Fitting a nanobody to a bacterial Fido domain

The binder covers a mostly helical surface of a bacterial Fido domain-containing protein, where acidic, basic and nonpolar side chains lie close together. Every structure and outcome here comes from a predictive model, and real binding may differ.

Target: MPPRIYPTVAETIEAHRLLMEEFGGLHGIRDKGLLESAVLRPQNGYYGNLIEEASALMESLANNHAFIDGNKRVSFVMTDAMLRANGYFLDVEPHEGHKLITEAMEKNRFRFPMIRDWIASIVKRLPA

Starting nanobody: QVQLQESGGGLVQAGGSLRLSCAASGSTDRIIGMGWYRQAPGKLRELVAAISRRGKMRYADSVKGRFTISRDNAKNTVYLQMNSLKAEDTAVYYCNAIYKNSGYITVYWGQGTQVTVSS

Co-folded model of the target and the binder:
């Protein structure tokens, strides 16, 4: 089996910087330790498959508040990027994805079980 | 909607040079940056060099002075000129492109090209 490719803290910081630069928002990391924890969570040995690893990443980046701004967007972008590095992607219109994340977070329901079920329902293989 | 084609990898002696190419095709007008990453066996993938649409360049400390990233806007192609190669530079090199969506970005990756530096 090819080895799993995981995102790095440096890649996540760069994606966040680009998101703030291109779409607006406050730059900066609120808590570097929480950022490192979020990025490393998928590879801590606890998760059984790629979907669960992707779900762990998305949950932590969205909810840990490691960045001053843009945590929801970076969580989606980096999860999609991780999946793409491993031959998959999230097949959802970005606006629809953003709306789902926003509504679930407002209700304090954007947590691992929901995220896992959602990712499983929208993940697809990249074309050969 | 972006495809990346990497080329230029191979076997080279220490001290030698290689030039990697990454050609982007498809919806290239929304690419806001491109870069090169590498992954050696048992290690995490690391940034090597990146160049923005505006031409701002960034390099990993380990390659500064030896590697140069450049871009041909007409061909939507980025290059990585690798000089003074060391055994430590042996890795699979991946190109990426950062694509601007409405409100989001998408990261596209190439398939990777092997660079092997022999003593």
């Amino acid at each position: 089996m090819p080895p799993r490719i995981y995102p790095t803290v440096a890649e996540t910081i760069e994606a966040h910087r680009l998101l703030m630069e291109e779409f607006g928002g406050l730059h900066g990391i609120r808590d570097k330790g929480l950022l490192e924890s979020a990025v490393l969570r998928p590879q801590n040995g606890y998760y059984g498959n790629l979907i669960e690893e992707a779900s762990a990443l998305m949950e932590s980046l969205a909810n840990n508040h490691a960045f001053i701004d843009g945590n929801k967007r970076v969580s989606f972008v980096m999860t999609d990027a991780m999946l793409r590095a491993n031959g998959y992607f999230l097949d959802v219109e970005p606006h629809e994805g953003h709306k789902l994340i926003t509504e679930a977070m407002e209700k304090n329901r954007f947590r691992f079980p929901m995220i896992r079920d959602w990712i499983a329902s929208i993940v697809k293989r990249l074309p050969a | 909607q972006v495809q990346l084609q990497e080329s230029g990898g191979g076997l080279v002696q220490a001290g030698g040079s290689l030039r990697l190419s990454c050609a982007a095709s498809g919806s290239t007008d929304r690419i806001i940056g491109m870069g090169w990453y590498r992954q050696a066996p048992g290690k995490l993938r690391e940034l090597v060099a990146a160049i923005s649409r505006r031409g701002k360049m960034r390099y990993a400390d380990s390659v500064k002075g030896r590697f140069t990233i450049s871009r041909d806007n007409a061909k939507n192609t980025v290059y990585l000129q690798m000089n003074s190669l060391k055994a430590e530079d042996t890795a699979v090199y991946y190109c990426n492109a950062i694509y601007k969506n409405s409100g989001y970005i998408t990261v596209y990756w190439g398939q990777g090209t092997q660079v092997t530096v022999s003593s």

Numbering runs sequentially along each chain, with no antibody scheme. Changes are always in the binder, and each mutant is built on and compared with the current lead, initially the starting nanobody.

Problem: Would ordering I32V with T106N give me a better predicted binder?

Solution: No, a far worse one. In CDR1, Val32 still touches target Glu22. In CDR3, Asn106 trades threonine's packing against target Arg84 for a hydrogen bond to Asp80. Either change could be responsible.

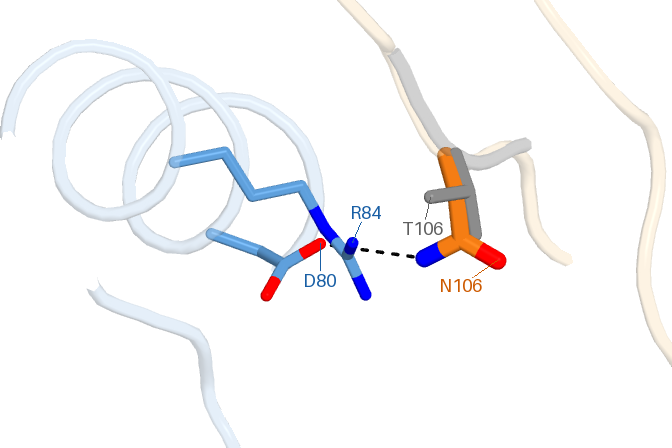
T106N near target Asp80 and Arg84, with the old side chain gray, the new one orange and target residues blue. These views use one predicted model apiece and draw its polar contacts as dashes; the text goes by what most predictions agree on, which may be fewer bonds.

Problem: Is the G103L mutant's predicted binding stronger or weaker?

Solution: Stronger. This CDR3 position keeps its backbone hydrogen bond to target Arg73, while leucine adds packing against Pro94, His95 and His98, probably covering surface that glycine leaves bare. Binder Tyr104 also gains a hydrogen bond to the target's His98 backbone. G103L joins the current lead.

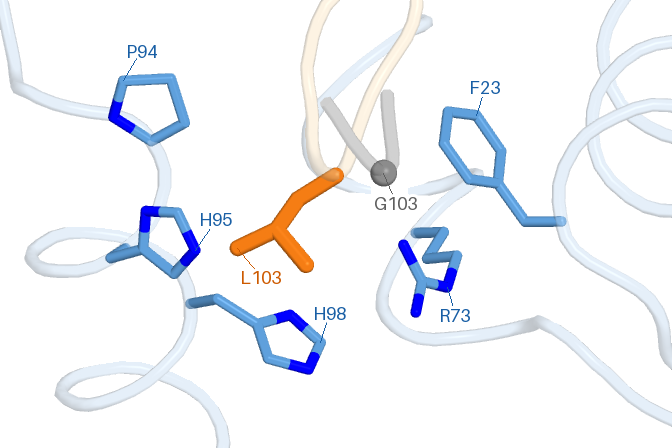
G103L with target Arg73, Pro94, His95 and His98.

Problem: K100Y: keep or toss, on predicted binding?

Solution: Toss; it worsens sharply. Lys100 in CDR3 lies against target Glu22 and Phe23 and forms a salt bridge with Glu22. The model cannot place the mutant reliably, but tyrosine's lack of charge is a plausible cause.

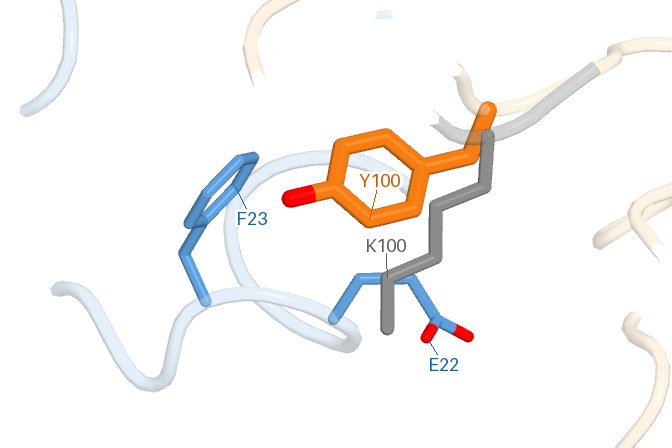
K100Y with target Glu22 and Phe23.

Problem: True or false: the I32Y mutant is expected to bind less tightly than the current lead.

Solution: True. Isoleucine rests against target Glu22; tyrosine also reaches Leu18 and hydrogen-bonds to Glu21 and Glu22. These added contacts do not explain the decline.

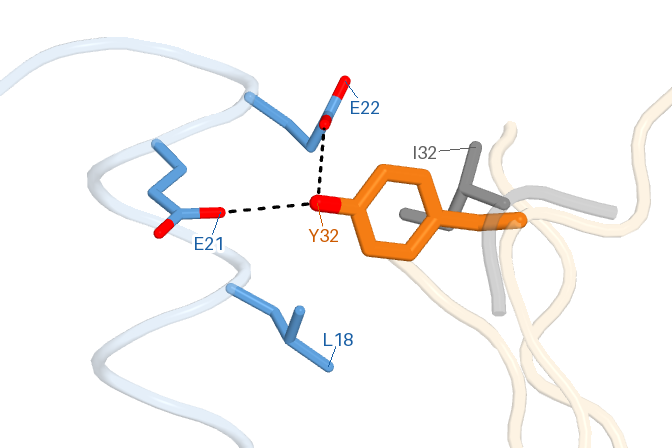
I32Y with target Leu18, Glu21 and Glu22.

Problem: After R54F, R58F and Y108R, does predicted binding go down?

Solution: Yes, a long way. In CDR2, Phe54 loses arginine's faint contact with target Glu21, and Phe58 packs against Arg17 but forfeits the salt bridge to Glu14. In CDR3, Arg108 brings positive charge near target Arg84, which tyrosine only grazed. Both the lost attraction and the new repulsion may hurt.

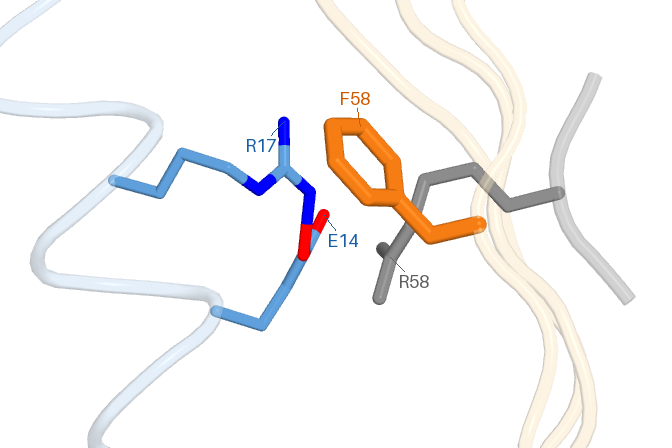
R58F with target Glu14 and Arg17.

Problem: Would ordering I98Y with N101Y give me a better predicted binder?

Solution: Yes. In CDR3, Tyr98 extends isoleucine's contact with target Leu18 to Glu14 and Ala15. Tyr101 settles against target Pro94, which asparagine barely reached and binder Leu103 now leaves. The broad rings probably cover more surface, though their separate contributions are unknown. Both enter the current lead.

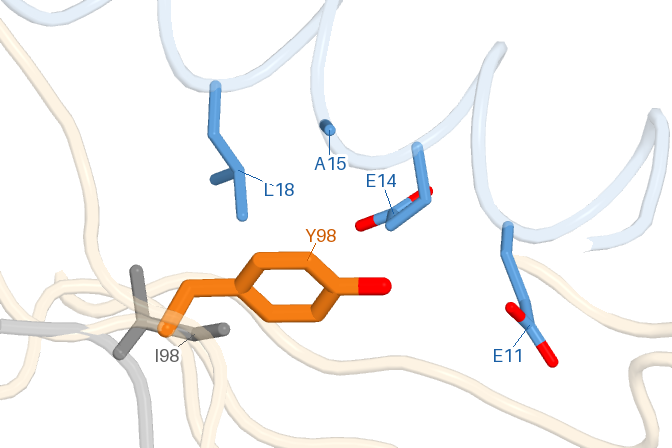
I98Y with target Glu11, Glu14, Ala15 and Leu18.

Problem: With R53H, R54K and L103Q, is predicted binding stronger or weaker?

Solution: Weaker. In CDR2, His53 reduces a salt bridge with target Glu22 to a hydrogen bond, and Lys54 loses the salt bridge and hydrogen bond that arginine now makes with Glu21. Gln103 leaves target His95 and His98 for Phe23. Any of these losses could matter.

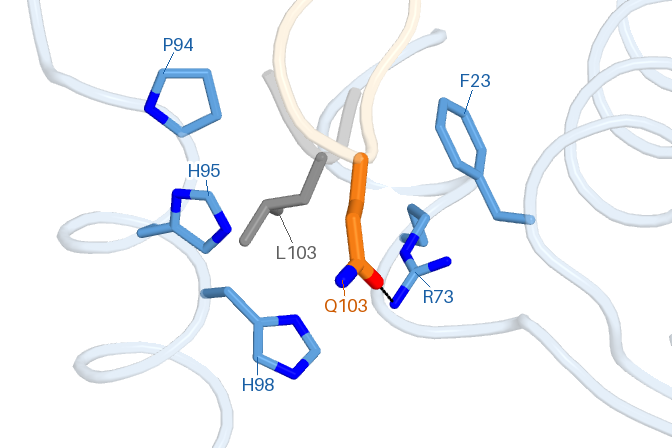
L103Q with target Phe23, Arg73, His95 and His98.

Problem: A50L, R54K and Y98F: keep or toss, on predicted binding?

Solution: Toss; it worsens. Leu50 in CDR2 has less contact with target Glu14 than alanine does, and Lys54 again lets go of Glu21. Phe98, lacking tyrosine's hydroxyl, retains target Ala15 and Leu18 but loses Glu14. A looser hold on these glutamates may be the cost.

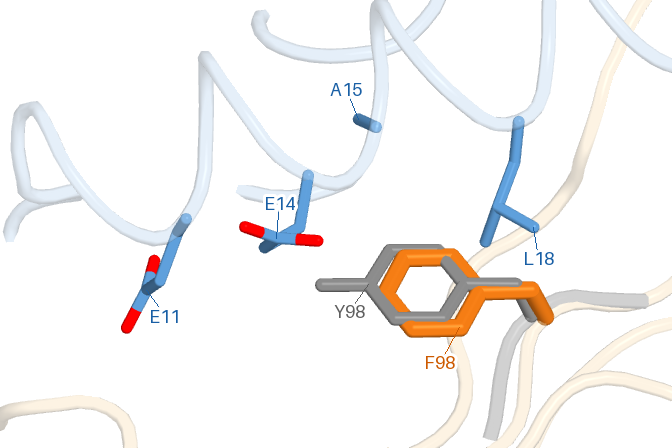
Y98F with target Glu14, Ala15 and Leu18.

Problem: True or false: the mutant with S52M and Y98V is expected to bind less tightly than the current lead.

Solution: True, by a wide margin. Met52 in CDR2 packs against target Leu18, which serine only brushed, but its neighbours Arg53 and Arg54 lose their salt bridges to target Glu22 and Glu21. Val98, much smaller than tyrosine, reaches only Leu18. The two effects cannot be separated.

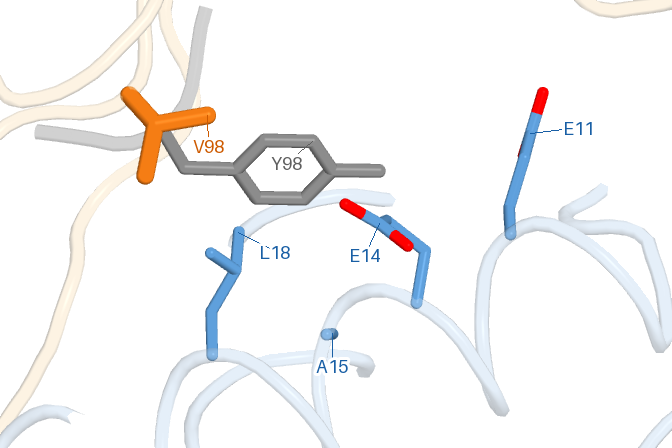
Y98V with target Glu14, Ala15 and Leu18.

Problem: After Y101F and L103R, does predicted binding go down?

Solution: Yes. Phe101 preserves the contact with target Pro94, but Arg103 loses leucine's packing against His95 and His98 and the backbone bond to Arg73. That makes L103R the likelier cause, perhaps because it puts positive charge near the target's arginine.

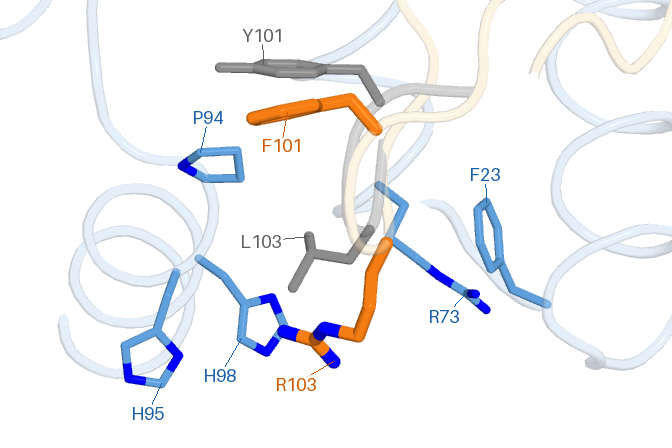
L103R and Y101F with target Arg73, Pro94, His95 and His98.

Problem: Would ordering S102G, I105L and T106I give me a better predicted binder?

Solution: Yes. In CDR3, Gly102 largely withdraws from target Pro94, Leu105 keeps Leu19 and Val77 but leaves Leu18, and Ile106 lies against Arg84 as threonine did. Framework Tyr37 gains contact with target Ala10. The contacts offer no clear explanation, though the loop may sit more comfortably. All three enter the current lead.

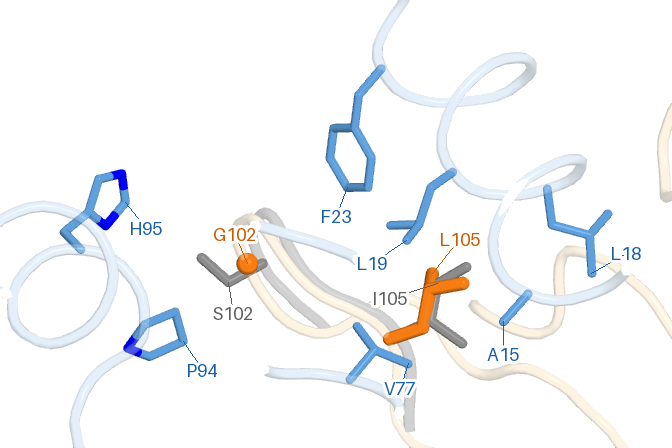
I105L and S102G with target Leu18, Leu19, Val77 and Pro94.

Problem: With R54N, K56F and L103V, is predicted binding stronger or weaker?

Solution: Neither; about equal. Asn54 gives up the salt bridge but still hydrogen-bonds to target Glu21, and Phe56 in CDR2 packs against that glutamate, which lysine hardly touched. Val103 keeps target Arg73 and His98, exchanging His95 for Pro94. Gains and losses may cancel, and the current lead stays.

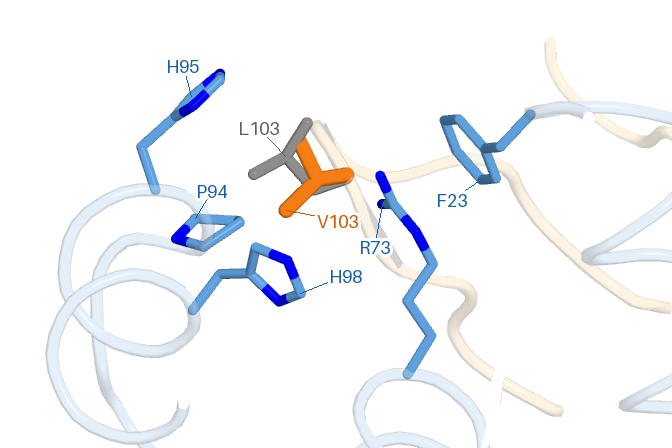
L103V with target Arg73, Pro94, His95 and His98.

Problem: L103P: keep or toss, on predicted binding?

Solution: Either; it is essentially unaffected. Proline retains the backbone bond to target Arg73 and the packing against His95 and His98, and adds Pro94. This site seems to accept nonpolar side chains of different shapes. The current lead keeps leucine.

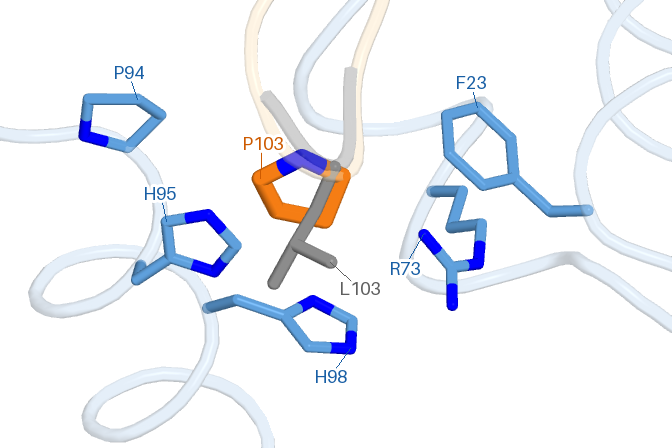
L103P with target Arg73, Pro94, His95 and His98.

Problem: True or false: the mutant with K100Y, Y101R and Y104Q is expected to bind less tightly than the current lead.

Solution: True, much less tightly. Tyr100 touches target Leu19 and Phe23 but loses the Glu22 salt bridge, and Arg101 leaves Pro94. Tyr104 in CDR3 nestles among target Arg73, Phe76, Val77, Pro94 and His98, hydrogen-bonding to the last; glutamine keeps only Pro94. Losing that ring looks costly, but K100Y already did great harm alone.

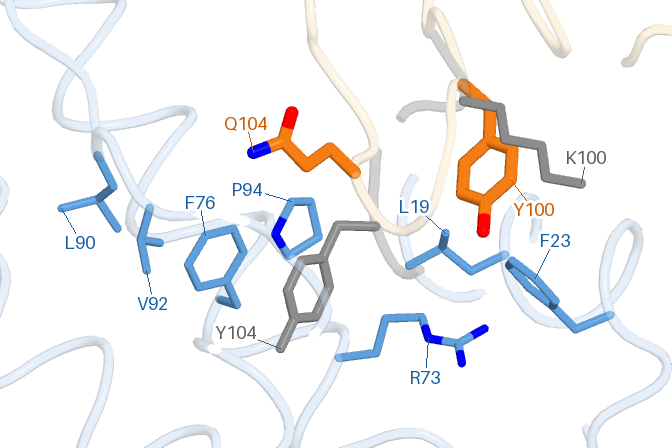
Y104Q and K100Y with target Leu19, Phe23, Arg73, Phe76 and Pro94.

Problem: After I32M, Y98T and G102R, does predicted binding go down?

Solution: Yes, steeply. Met32 keeps target Glu22 but misses Leu18, which isoleucine now touches, and Thr98 loses Glu14 and Ala15. Arg102 gains packing against target Pro94 and a salt bridge to Glu93, apparently too little to compensate.

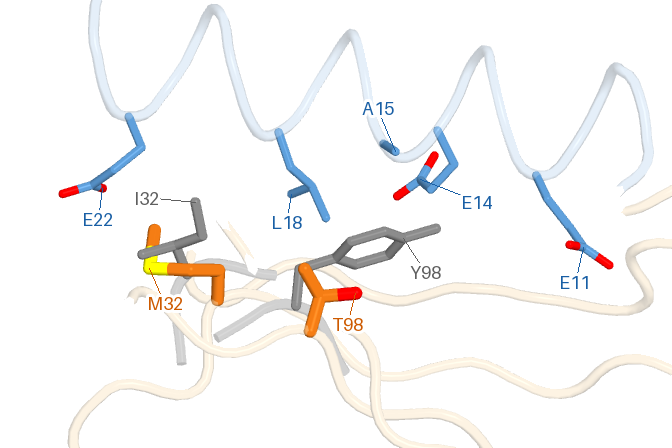
Y98T and I32M with target Glu14, Ala15, Leu18 and Glu22.

Problem: Would ordering Y98K, Y101F and Y104W give me a better predicted binder?

Solution: No, a far worse one. Lys98 holds only target Leu18, while Phe101 stays on Pro94. Trp104 preserves tyrosine's packing and adds target Gly97, but loses the hydrogen bonds to His98. Either those bonds or the ring at binder position 98 may be what is missed.

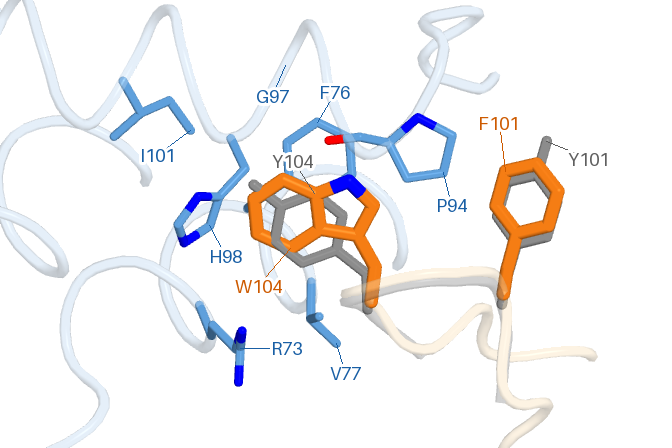
Y104W and Y101F with target Arg73, Phe76, Val77, Pro94, Gly97 and His98.

Problem: With R58E, L105W and V107W, is predicted binding stronger or weaker?

Solution: Much weaker, and no reliable arrangement of the complex emerges. Glu58 reverses the charge that pairs with target Glu14. The CDR3 tryptophans may be too bulky for the places where Leu105 meets target Leu19 and Val77, and Val107 meets Ala81.

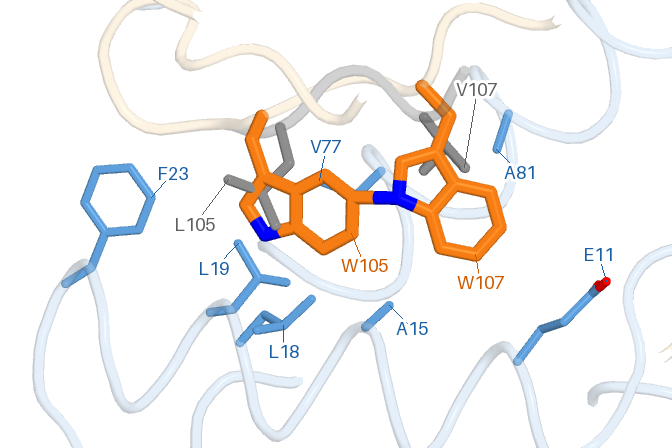
L105W and V107W with target Leu19, Val77 and Ala81.

The best design overall carries I98Y, N101Y, S102G, G103L, I105L and T106I, all in CDR3. It is predicted to bind far better than the start, with a confidently modelled interface.

Final nanobody: QVQLQESGGGLVQAGGSLRLSCAASGSTDRIIGMGWYRQAPGKLRELVAAISRRGKMRYADSVKGRFTISRDNAKNTVYLQMNSLKAEDTAVYYCNAYYKYGLYLIVYWGQGTQVTVSS

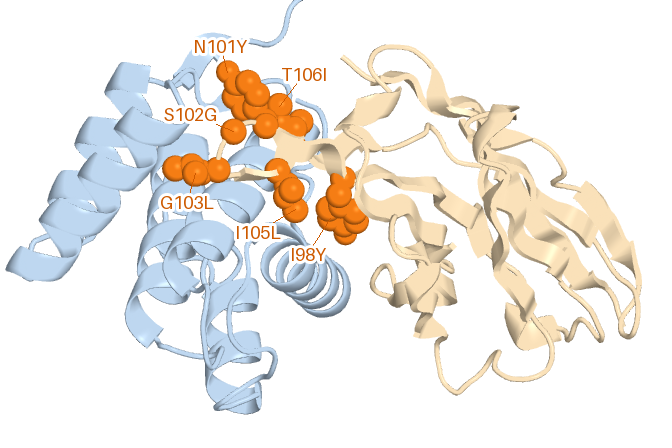
The final complex, with the target pale blue, the binder pale orange and side chains that differ from the start as orange spheres.

For this target, the predictions favor positive charges facing its glutamates: binder Arg45 at Glu11, Arg58 at Glu14, Arg54 at Glu21, and Arg53 and Lys100 at Glu22. Lys100 has the most direct support, while Arg54 can give way to asparagine in at least one combination.

They also favor close packing by CDR3. Binder position 98 suits tyrosine across target Glu14, Ala15 and Leu18, and position 101 suits a ring on Pro94. Position 103 wants a nonpolar side chain against target His98, with leucine and proline about equal. Tyr104 supplies both packing and hydrogen bonds beside it, and aliphatic residues at 105 to 107 cover target Leu19, Val77, Ala81 and Arg84.

The predictions argue against tyrosine at binder position 32 or 100. Less certainly, since the changes came in groups, they discourage replacing Tyr98, Tyr104 or Arg58, putting glutamine or arginine at 103, and crowding 105 and 107 with tryptophan.